Designing an antibody against UPF0102 protein AUK58_02385

The target was UPF0102 protein AUK58_02385 from Candidatus Moranbacteria: MAKFFVQSLVGSLGEEIGCRYLREKGYKILTTNYCNTLGRRLGEIDIVAEKKKEIVFVEVKTRLGKKEDVIVPEANITKAKLHKLERIASCYLREKNCQTRTYYFDALAIIYDADIKKAFVRHLDHIFL

The starting antibody Fv, numbered sequentially along each chain, was: VH: QVQLVESGPGLVQPSQSLSITCTVSGFSLDDYIFHWVRQSPGKGLEWLGVIRAYGLVRYNAAFISRLSITKDNSKSQVFFKMNSLQPNDTAVYYCDRREYNNPQFEYWGQGTLVTVSA VL: DVLMTQSPLSLPVSLGDQASISCRSSQTLSRSRSSRALEWYLQKPGQSPKLLIYKVSIVDYGVPDRFSGSGSGTDFTLKISRVEAEDLGVYYCFQGFMAPRTFGGGTKLEIK

The two are predicted to dock like this:
């Protein structure tokens, strides 16, 4: 119970930190927590952003920890998760009439140090094409 | 076990369309993504596009106006179509199967030579 | 498009030599230096390209351990510690970080 509640708070904090990070890097945030609106719910995309007319679908992974804990190997993103992200992204592109736009999938690995109230962000660009 | 076989016309006349079929065996098409690549003496290896799971297709912008990639899961086939061929489209055309973020099981077909007559 | 520039274009060697092939990208292939999208291929005459190394430095299954890859940012290197006859052919670097995906121009490894 307490572990589940803490993970929910950490997730919300991570999305906020992720949006701030992306804005500082010149991205425009298009939406957060996008879910498909028709049919069976496929899941959600944490952040949809744009830079230089390119759409970026961003997965955010956040943990409490210390700076030395910032490691997000690509192996942590499962094949099943990638398939789900692609299905949801396809819905977004169709819904927004953006099927011909260039798009990418990115990941943000965030470690939040609650003791010093700092976040450490690793940005993995274009995790697959 | 895993096989990819490109099947194409060999010779194409200028301004005609090219159709190539990549026939695969040993797996479901929805589990993988398929790239199309061609190789010519003048331009080397060129990436043409990709078909991904669940309907996402991406084309190289230089070809987007004349290129179509589709698939049929029930036939275990990926289809490549390119319109308005010219002699400089002469190349060996490959299909290439990949997994997401893990190229460990990448397989290229043997390729099919397509010659556009002058 | 990301330009992938290989050098040398031709690399004559004797069997048993070390070989080193360079690839430079016109842009950084990752902000995090993970360079997940940099790969090396070997194409032998009459064959399709075959993956040797992916994610800069991971040797593909079945590829001999005399092959290694390294690099970061824009500069990447393929090394062969002891060239064997089966290693002869054209080597290509490849980036899948930016669309369109692009290949280097090739380096022909050949006998002196």
């Amino acid at each position: 119970m307490a572990k589940f509640f803490v993970q929910s708070l950490v997730g919300s904090l991570g999305e906020e930190i992720g949006c701030r990070y992306l804005r500082e890097k010149g991205y425009k945030i298009l939406t957060t927590n996008y879910c498909n609106t028709l049919g069976r719910r496929l899941g959600e995309i944490d952040i949809v952003a744009e830079k230089k007319k390119e759409i970026v679908f961003v997965e955010v992974k956040t943990r409490l920890g210390k700076k030395e804990d910032v490691i997000v190997p690509e192996a942590n993103i499962t094949k099943a998760k990638l398939h789900k992200l692609e299905r949801i992204a396809s819905c977004y592109l169709r819904e927004k009439n953006c099927q011909t736009r260039t798009y990418y999938f990115d990941a943000l690995a965030i470690i939040y140090d609650a003791d010093i109230k700092k976040a450490f962000v690793r940005h993995l660009d274009h995790i697959f094409l | 076990q895993v096989q990819l076989v490109e099947s194409g016309p060999g010779l194409v006349q200028p301004s005609q369309s090219l159709s190539i079929t990549c026939t695969v065996s040993g797996f479901s098409l929805d589990d993988y993504i398929f790239h199309w690549v061609r190789q010519s003496p003048g331009k080397g290896l060129e990436w043409l596009g990709v078909i991904r799971a669940y309907g996402l297709v991406r084309y190289n912008a230089a070809f987007i106006s004349r290129l179509s990639i589709t698939k049929d899961n029930s036939k275990s086939q990926v289809f490549f179509k390119m319109n308005s061929l010219q002699p400089n489209d002469t190349a060996v055309y490959y299909c290439d199967r990949r997994e997401y973020n893990n190229p460990q099981f990448e397989y290229w077909g043997q390729g099919t030579l397509v010659t556009v007559s002058a | 498009d990301v330009l992938m520039t290989q050098s040398p274009l031709s690399l004559p060697v004797s069997l048993g030599d070390q070989a080193s092939i360079s690839c430079r990208s016109s842009q950084t292939l990752s902000r995090s230096r993970s360079s997940r999208a940099l790969e090396w291929y070997l194409q032998k005459p009459g064959q399709s390209p075959k993956l040797l190394i992916y994610k800069v430095s991971i040797v593909d299954y079945g590829v001999p351990d005399r092959f290694s890859g390294s690099g970061s940012g824009t500069d990447f290197t393929l090394k062969i510690s002891r060239v064997e006859a089966e290693d002869l052919g054209v080597y290509y670097c490849f980036q899948g970080f930016m669309a369109p995906r692009t290949f280097g121009g090739g380096t022909k490894l050949e006998i002196k």

All structures and effects described here were computed by comparing predicted interfaces, and none was measured.

The first candidate was heavy-chain Y54A, in CDR-H2, where the tyrosine had rested against the target's helical H83 and R87. The change was predicted to strengthen binding and was kept. Alanine still touched R87, and heavy-chain L56 gained the target's F105, though some contacts with its K79 and L129 were lost. Removing the ring may have let the loop settle differently against the helix.

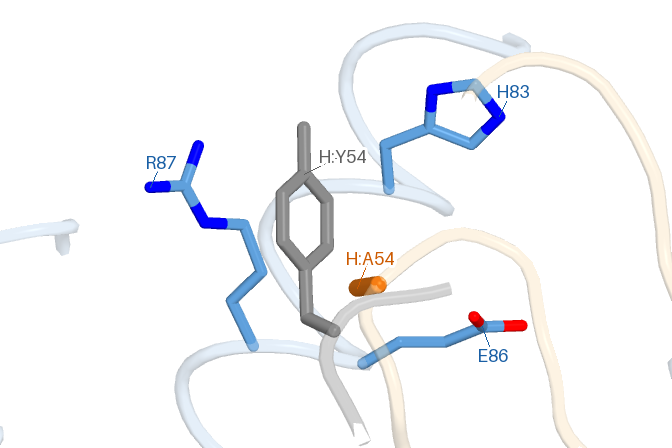
Heavy-chain Y54A, old side chain in gray and new in orange, with the target's H83, E86 and R87 in blue. The close-ups each come from a single predicted structure, whose polar contacts are dashed; only those that persist from model to model count as bonds in the text.

Next came heavy-chain A53I with light-chain F97Y. The alanine had only grazed the target's H83 and E86, while the phenylalanine, in CDR-L3, lay against its D125 and H126. Together they were predicted to strengthen binding greatly, and both were carried forward. Isoleucine contacted the target's L82 and H83 and bonded to E86 through its backbone, and tyrosine added a hydrogen bond to D125. Either the added nonpolar surface or the hydroxyl could have helped.

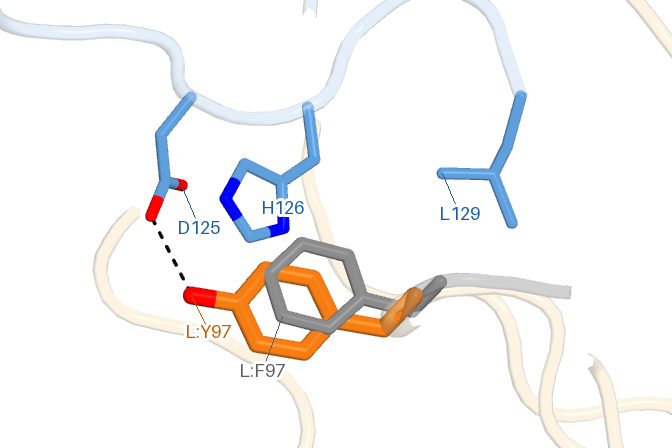
Light-chain F97Y with the target's D125, H126 and L129.

Heavy-chain L56F was combined with light-chain S32N/A99G. The leucine had nestled among the target's E86, S90, Y103 and F105, the serine had brushed H123 and L124, and the alanine's backbone had bonded to Y104. This candidate was predicted to weaken binding sharply and was discarded. No reliable complex emerged, so crowding by the larger ring and loosening by glycine remained guesses.

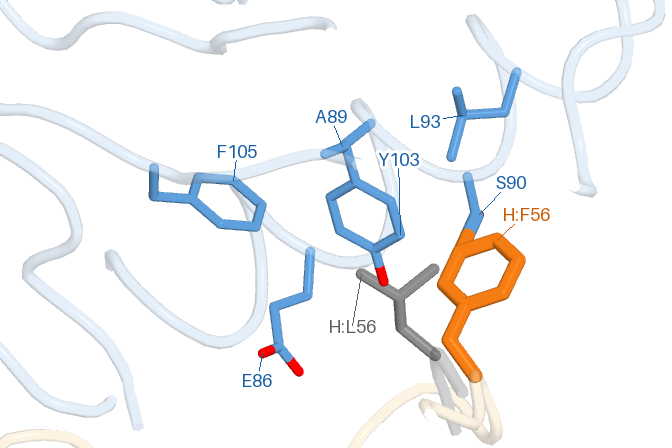
Heavy-chain L56F with the target's S90, Y103 and F105.

Another candidate carried heavy-chain D30A/D31N/Y100K. In CDR-H1, D30 had no stable contact and D31 formed a salt bridge with the target's K79. In CDR-H3, Y100 lay along the target's T78, K79 and L82 and bonded to the K79 backbone. The set was predicted to weaken binding greatly and was dropped. Neither new CDR-H1 residue engaged the target, and lysine kept only L82. Losing the ring and adding positive charge near K79 probably cost more than a new salt bridge from heavy-chain E99 repaid.

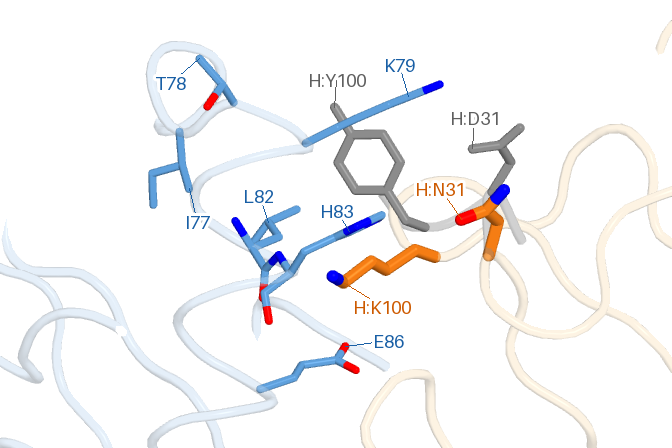
Heavy-chain Y100K/D31N with the target's T78, K79 and L82.

Heavy-chain R52K/I53N was then joined with light-chain S35K. The arginine had paired with the target's E86, touched F128 and bonded to the L129 backbone. The isoleucine had covered L82 and H83, and the serine had no lasting partner. The combination was predicted to weaken binding severely and was rejected. With no trustworthy placement to inspect, a polar asparagine beside the target's L82 was just one possible cause.

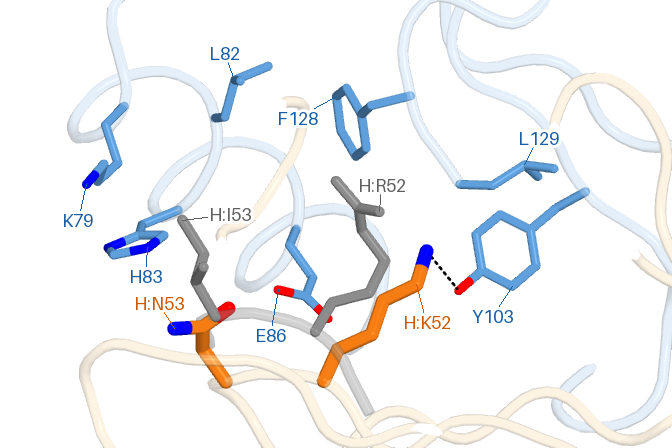
Heavy-chain R52K/I53N with the target's L82, H83, E86 and F128.

Heavy-chain R52K/R58Q with light-chain S34G replaced the same arginine beside the target's E86. Heavy-chain R58 had bonded to the target's Y103 backbone and touched Y103 and L129, while the serine skimmed E74, R122 and L124. Predicted binding was essentially unchanged, so the best design so far stood. Lysine touched E86 without a salt bridge, glutamine preserved the Y103 bond, and glycine had no stable contact. Neither arginine appeared indispensable in this setting.

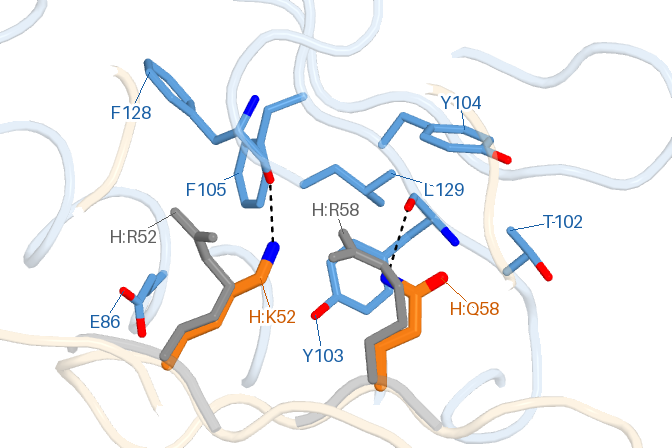
Heavy-chain R52K/R58Q with the target's E86, Y103 and F128.

Heavy-chain I33L/L56V altered an isoleucine at the edge of the target's L129 and the leucine among its S90, Y103 and F105. The pair was predicted to weaken binding greatly and was set aside. The complex could not be placed with confidence. Both larger and smaller replacements of heavy-chain L56 had now fared poorly, suggesting a close fit, though neither was tested alone.

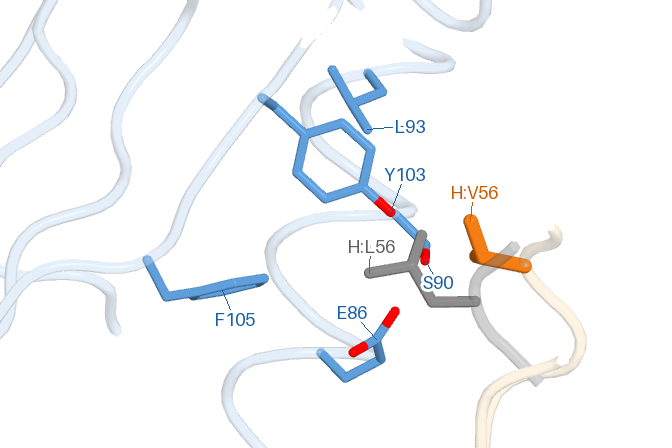
Heavy-chain L56V with the target's S90, Y103 and F105.

Heavy-chain Y100I changed only the tyrosine lying along the target's T78, K79 and L82. It was predicted to weaken binding sharply and was discarded. Isoleucine touched the target's L82, H83 and E86 instead, and both the bond to the K79 backbone and the salt bridge from heavy-chain D31 vanished. A nonpolar side chain apparently could not replace the reach and hydroxyl of tyrosine.

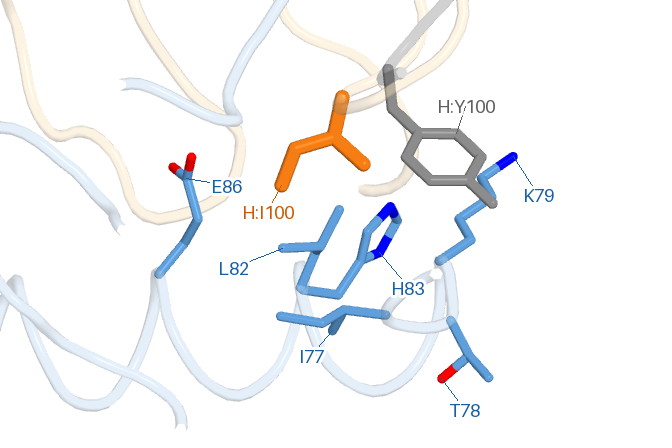
Heavy-chain Y100I with the target's K79, L82, H83 and E86.

Heavy-chain R58Y replaced the arginine that bonded to the target's Y103 backbone and touched L129. This was predicted to weaken binding, and the arginine stayed. Tyrosine lay against the target's T102 and Y103 but made no hydrogen bond. Since glutamine had preserved that bond, the exposed strand backbone seemed to suit a flexible hydrogen-bond donor.

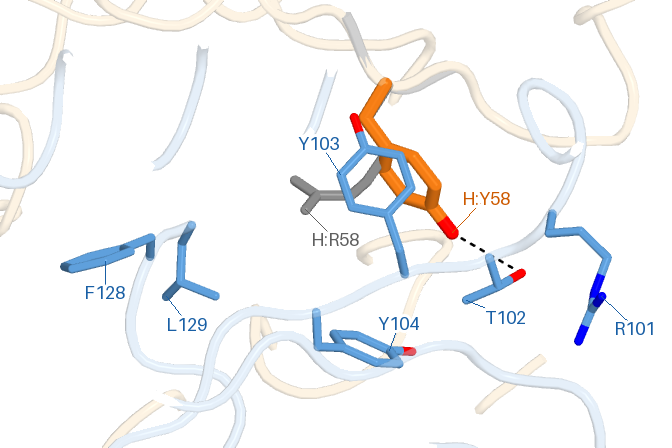
Heavy-chain R58Y with the target's T102, Y103 and L129.

Heavy-chain D31E/R52K kept both charges while altering the residues paired with the target's K79 and E86, respectively. The candidate was predicted to weaken binding greatly and was dropped. Neither salt bridge survived, and heavy-chain L56 lost the target's S90 and F105. Because R52K had been tolerated in other company, suspicion fell on the longer acid or on the pairing itself.

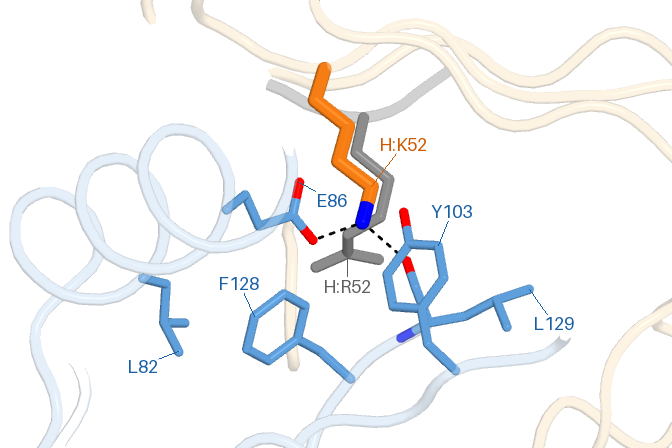
Heavy-chain R52K with the target's E86, F128 and L129.

Heavy-chain R52L was tried with light-chain R33D/A99I. The heavy-chain arginine had engaged the target's E86, F128 and L129, the light-chain arginine had no stable partner, and the alanine offered only its backbone bond to Y104. The trio was predicted to strengthen binding and became the best design so far. Leucine still touched the target's E86, which gained a backbone bond from heavy-chain G55. Aspartate formed a salt bridge with the target's R122 and touched L124. Isoleucine kept the Y104 bond and covered T102, Y104 and L129. The new charge pair and nonpolar contacts plausibly outweighed the lost E86 salt bridge, but their shares were unknown.

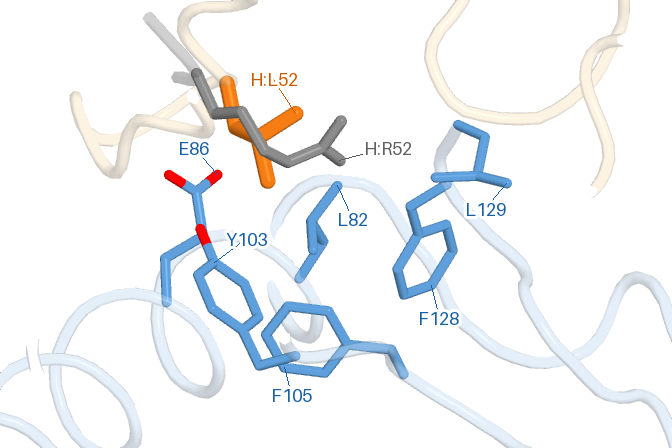
Heavy-chain R52L with the target's E86, F128 and L129.

Heavy-chain Y100A trimmed a tyrosine that now bonded to the target's I77 and K79 backbones and touched T78, K79, L82 and F128. The change was predicted to weaken binding and was not kept. Alanine made only glancing contacts, probably being too short to fill the space and lacking the hydroxyl.

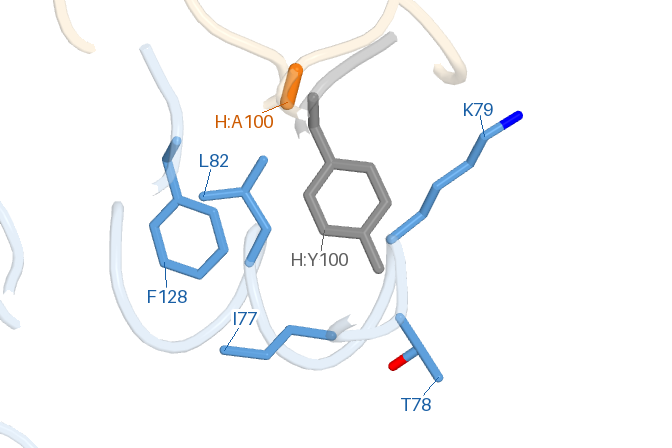
Heavy-chain Y100A with the target's I77, K79, L82 and F128.

In light-chain R31K/M98H, the original arginine of CDR-L1 had bonded to the target's D125 and H126 backbones, and the methionine had leaned on H126. Together the changes were predicted to weaken binding and were rejected. Lysine touched D125 without those bonds, histidine lost H126, and heavy-chain Y100 lost its bonds to the target's backbone. Any of these losses could have contributed.

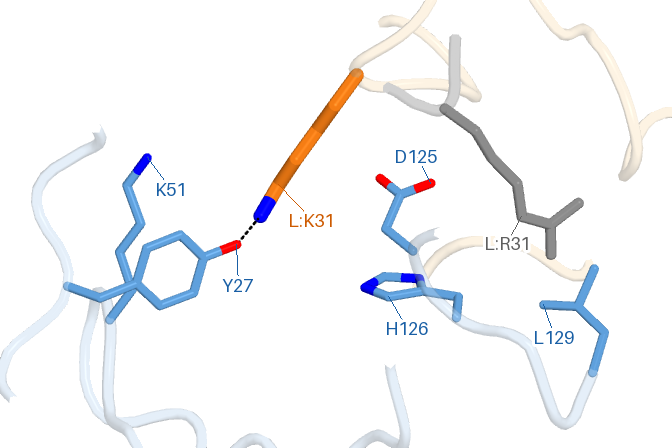
Light-chain R31K with the target's D125 and H126.

Light-chain S32D replaced a serine hydrogen-bonded to the target's H123 and, through its backbone, to D125. Predicted binding stayed about level, and the serine remained. Aspartate found no stable partner, but light-chain R31 switched its bonds to the target's Y21 and H123, perhaps compensating.

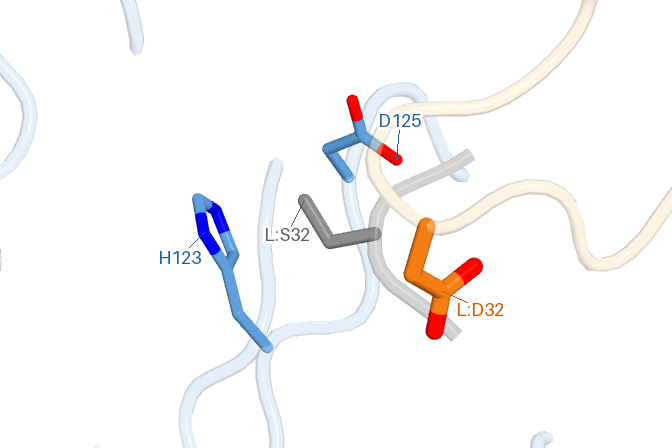
Light-chain S32D with the target's H123 and D125.

Heavy-chain D31E/I33G/A54G changed the aspartate paired with the target's K79, an isoleucine brushing F128, and the alanine against H83 and E86. These were predicted to weaken binding greatly and were discarded. Glutamate kept a backbone bond to K79 but again formed no salt bridge. G33 had no stable contact, and G54 retained only its backbone bond to E86. The glycines may also have loosened their loops.

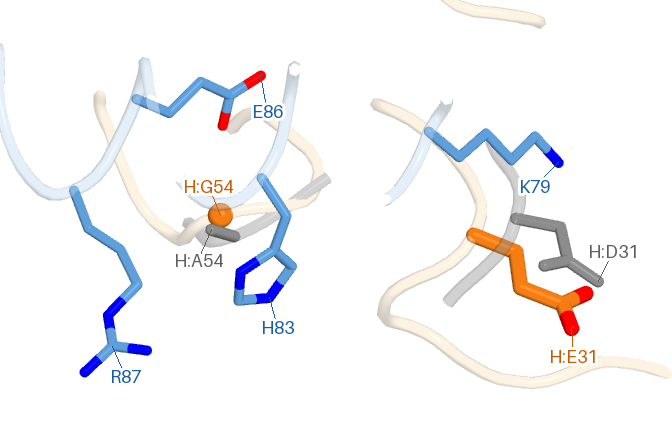
Heavy-chain A54G/D31E with the target's K79, H83 and E86.

Heavy-chain L52G was combined with light-chain R31E/I99Y. The leucine had touched the target's E86, the arginine D125 and H126, and the isoleucine T102, Y104 and L129. Predicted binding hardly moved, and the changes were not adopted. Glycine grazed E86, glutamate sat near the like-charged D125, and tyrosine kept only Y104. New contacts from heavy-chain I33 and H35 to the target's L129 may have compensated, but the contacts did not fully explain this tolerance.

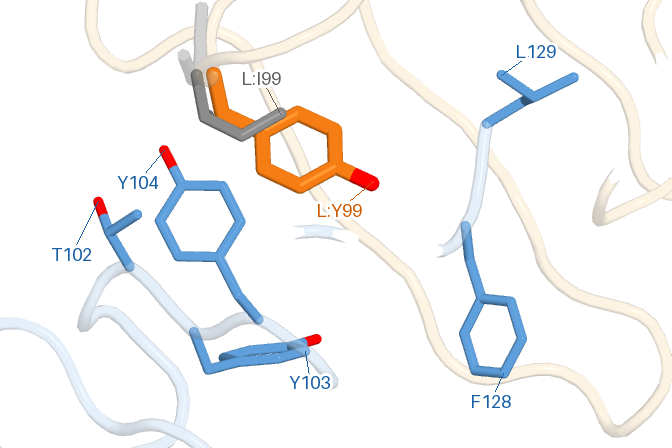
Light-chain I99Y with the target's T102, Y104 and L129.

Light-chain Y97Q replaced the ring that lay against the target's D125 and H126 and bonded to both. It was predicted to leave binding much the same, and tyrosine stayed. Glutamine retained only the backbone bond to H126, suggesting that the ring and hydroxyl mattered little in this design.

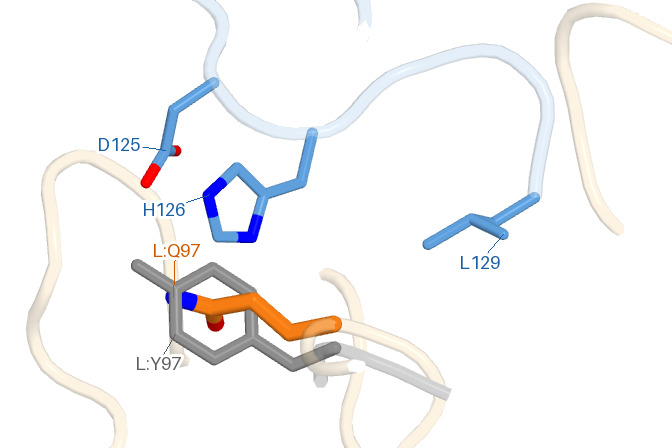
Light-chain Y97Q with the target's D125 and H126.

The overall best carried heavy-chain R52L/A53I/Y54A and light-chain R33D/F97Y/A99I. It had a confidently modelled interface and was predicted to bind far more strongly than the start. Its sequence was: VH: QVQLVESGPGLVQPSQSLSITCTVSGFSLDDYIFHWVRQSPGKGLEWLGVILIAGLVRYNAAFISRLSITKDNSKSQVFFKMNSLQPNDTAVYYCDRREYNNPQFEYWGQGTLVTVSA VL: DVLMTQSPLSLPVSLGDQASISCRSSQTLSRSDSSRALEWYLQKPGQSPKLLIYKVSIVDYGVPDRFSGSGSGTDFTLKISRVEAEDLGVYYCFQGYMIPRTFGGGTKLEIK

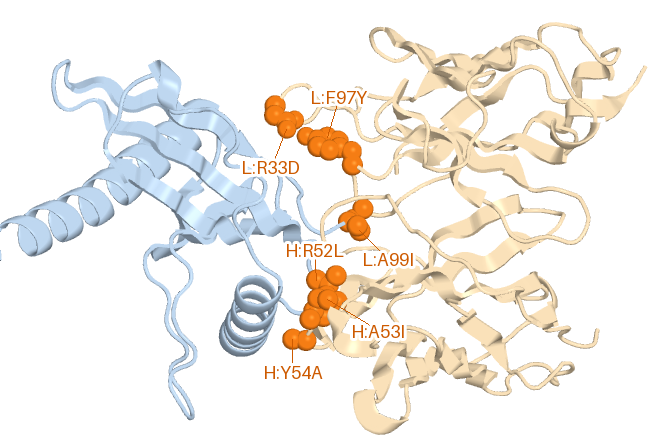
The final complex, with the target pale blue, the binder pale orange and side chains that differ from the start as orange spheres.

Along the target's I77 to E86, the predictions favored tyrosine at heavy-chain 100, the clearest requirement, and aspartate at heavy-chain 31 opposite K79. They favored a compact CDR-H2 offering backbone bonds to the target's E86, with alanine rather than tyrosine at 54 and, less certainly, isoleucine at 53 and leucine at 56. A flexible donor at heavy-chain 58 suited the target's Y103 backbone. On the light chain, aspartate at 33 facing the target's R122 and isoleucine at 99 beside its Y104 were favored, though only as part of a group. Heavy-chain 52 and light-chain 32 and 97 looked more forgiving. The predictions argued against replacing heavy-chain Y100 or putting a ring at heavy-chain 58 and, from combined changes only, against resizing heavy-chain L56 or giving up the salt bridge from heavy-chain D31.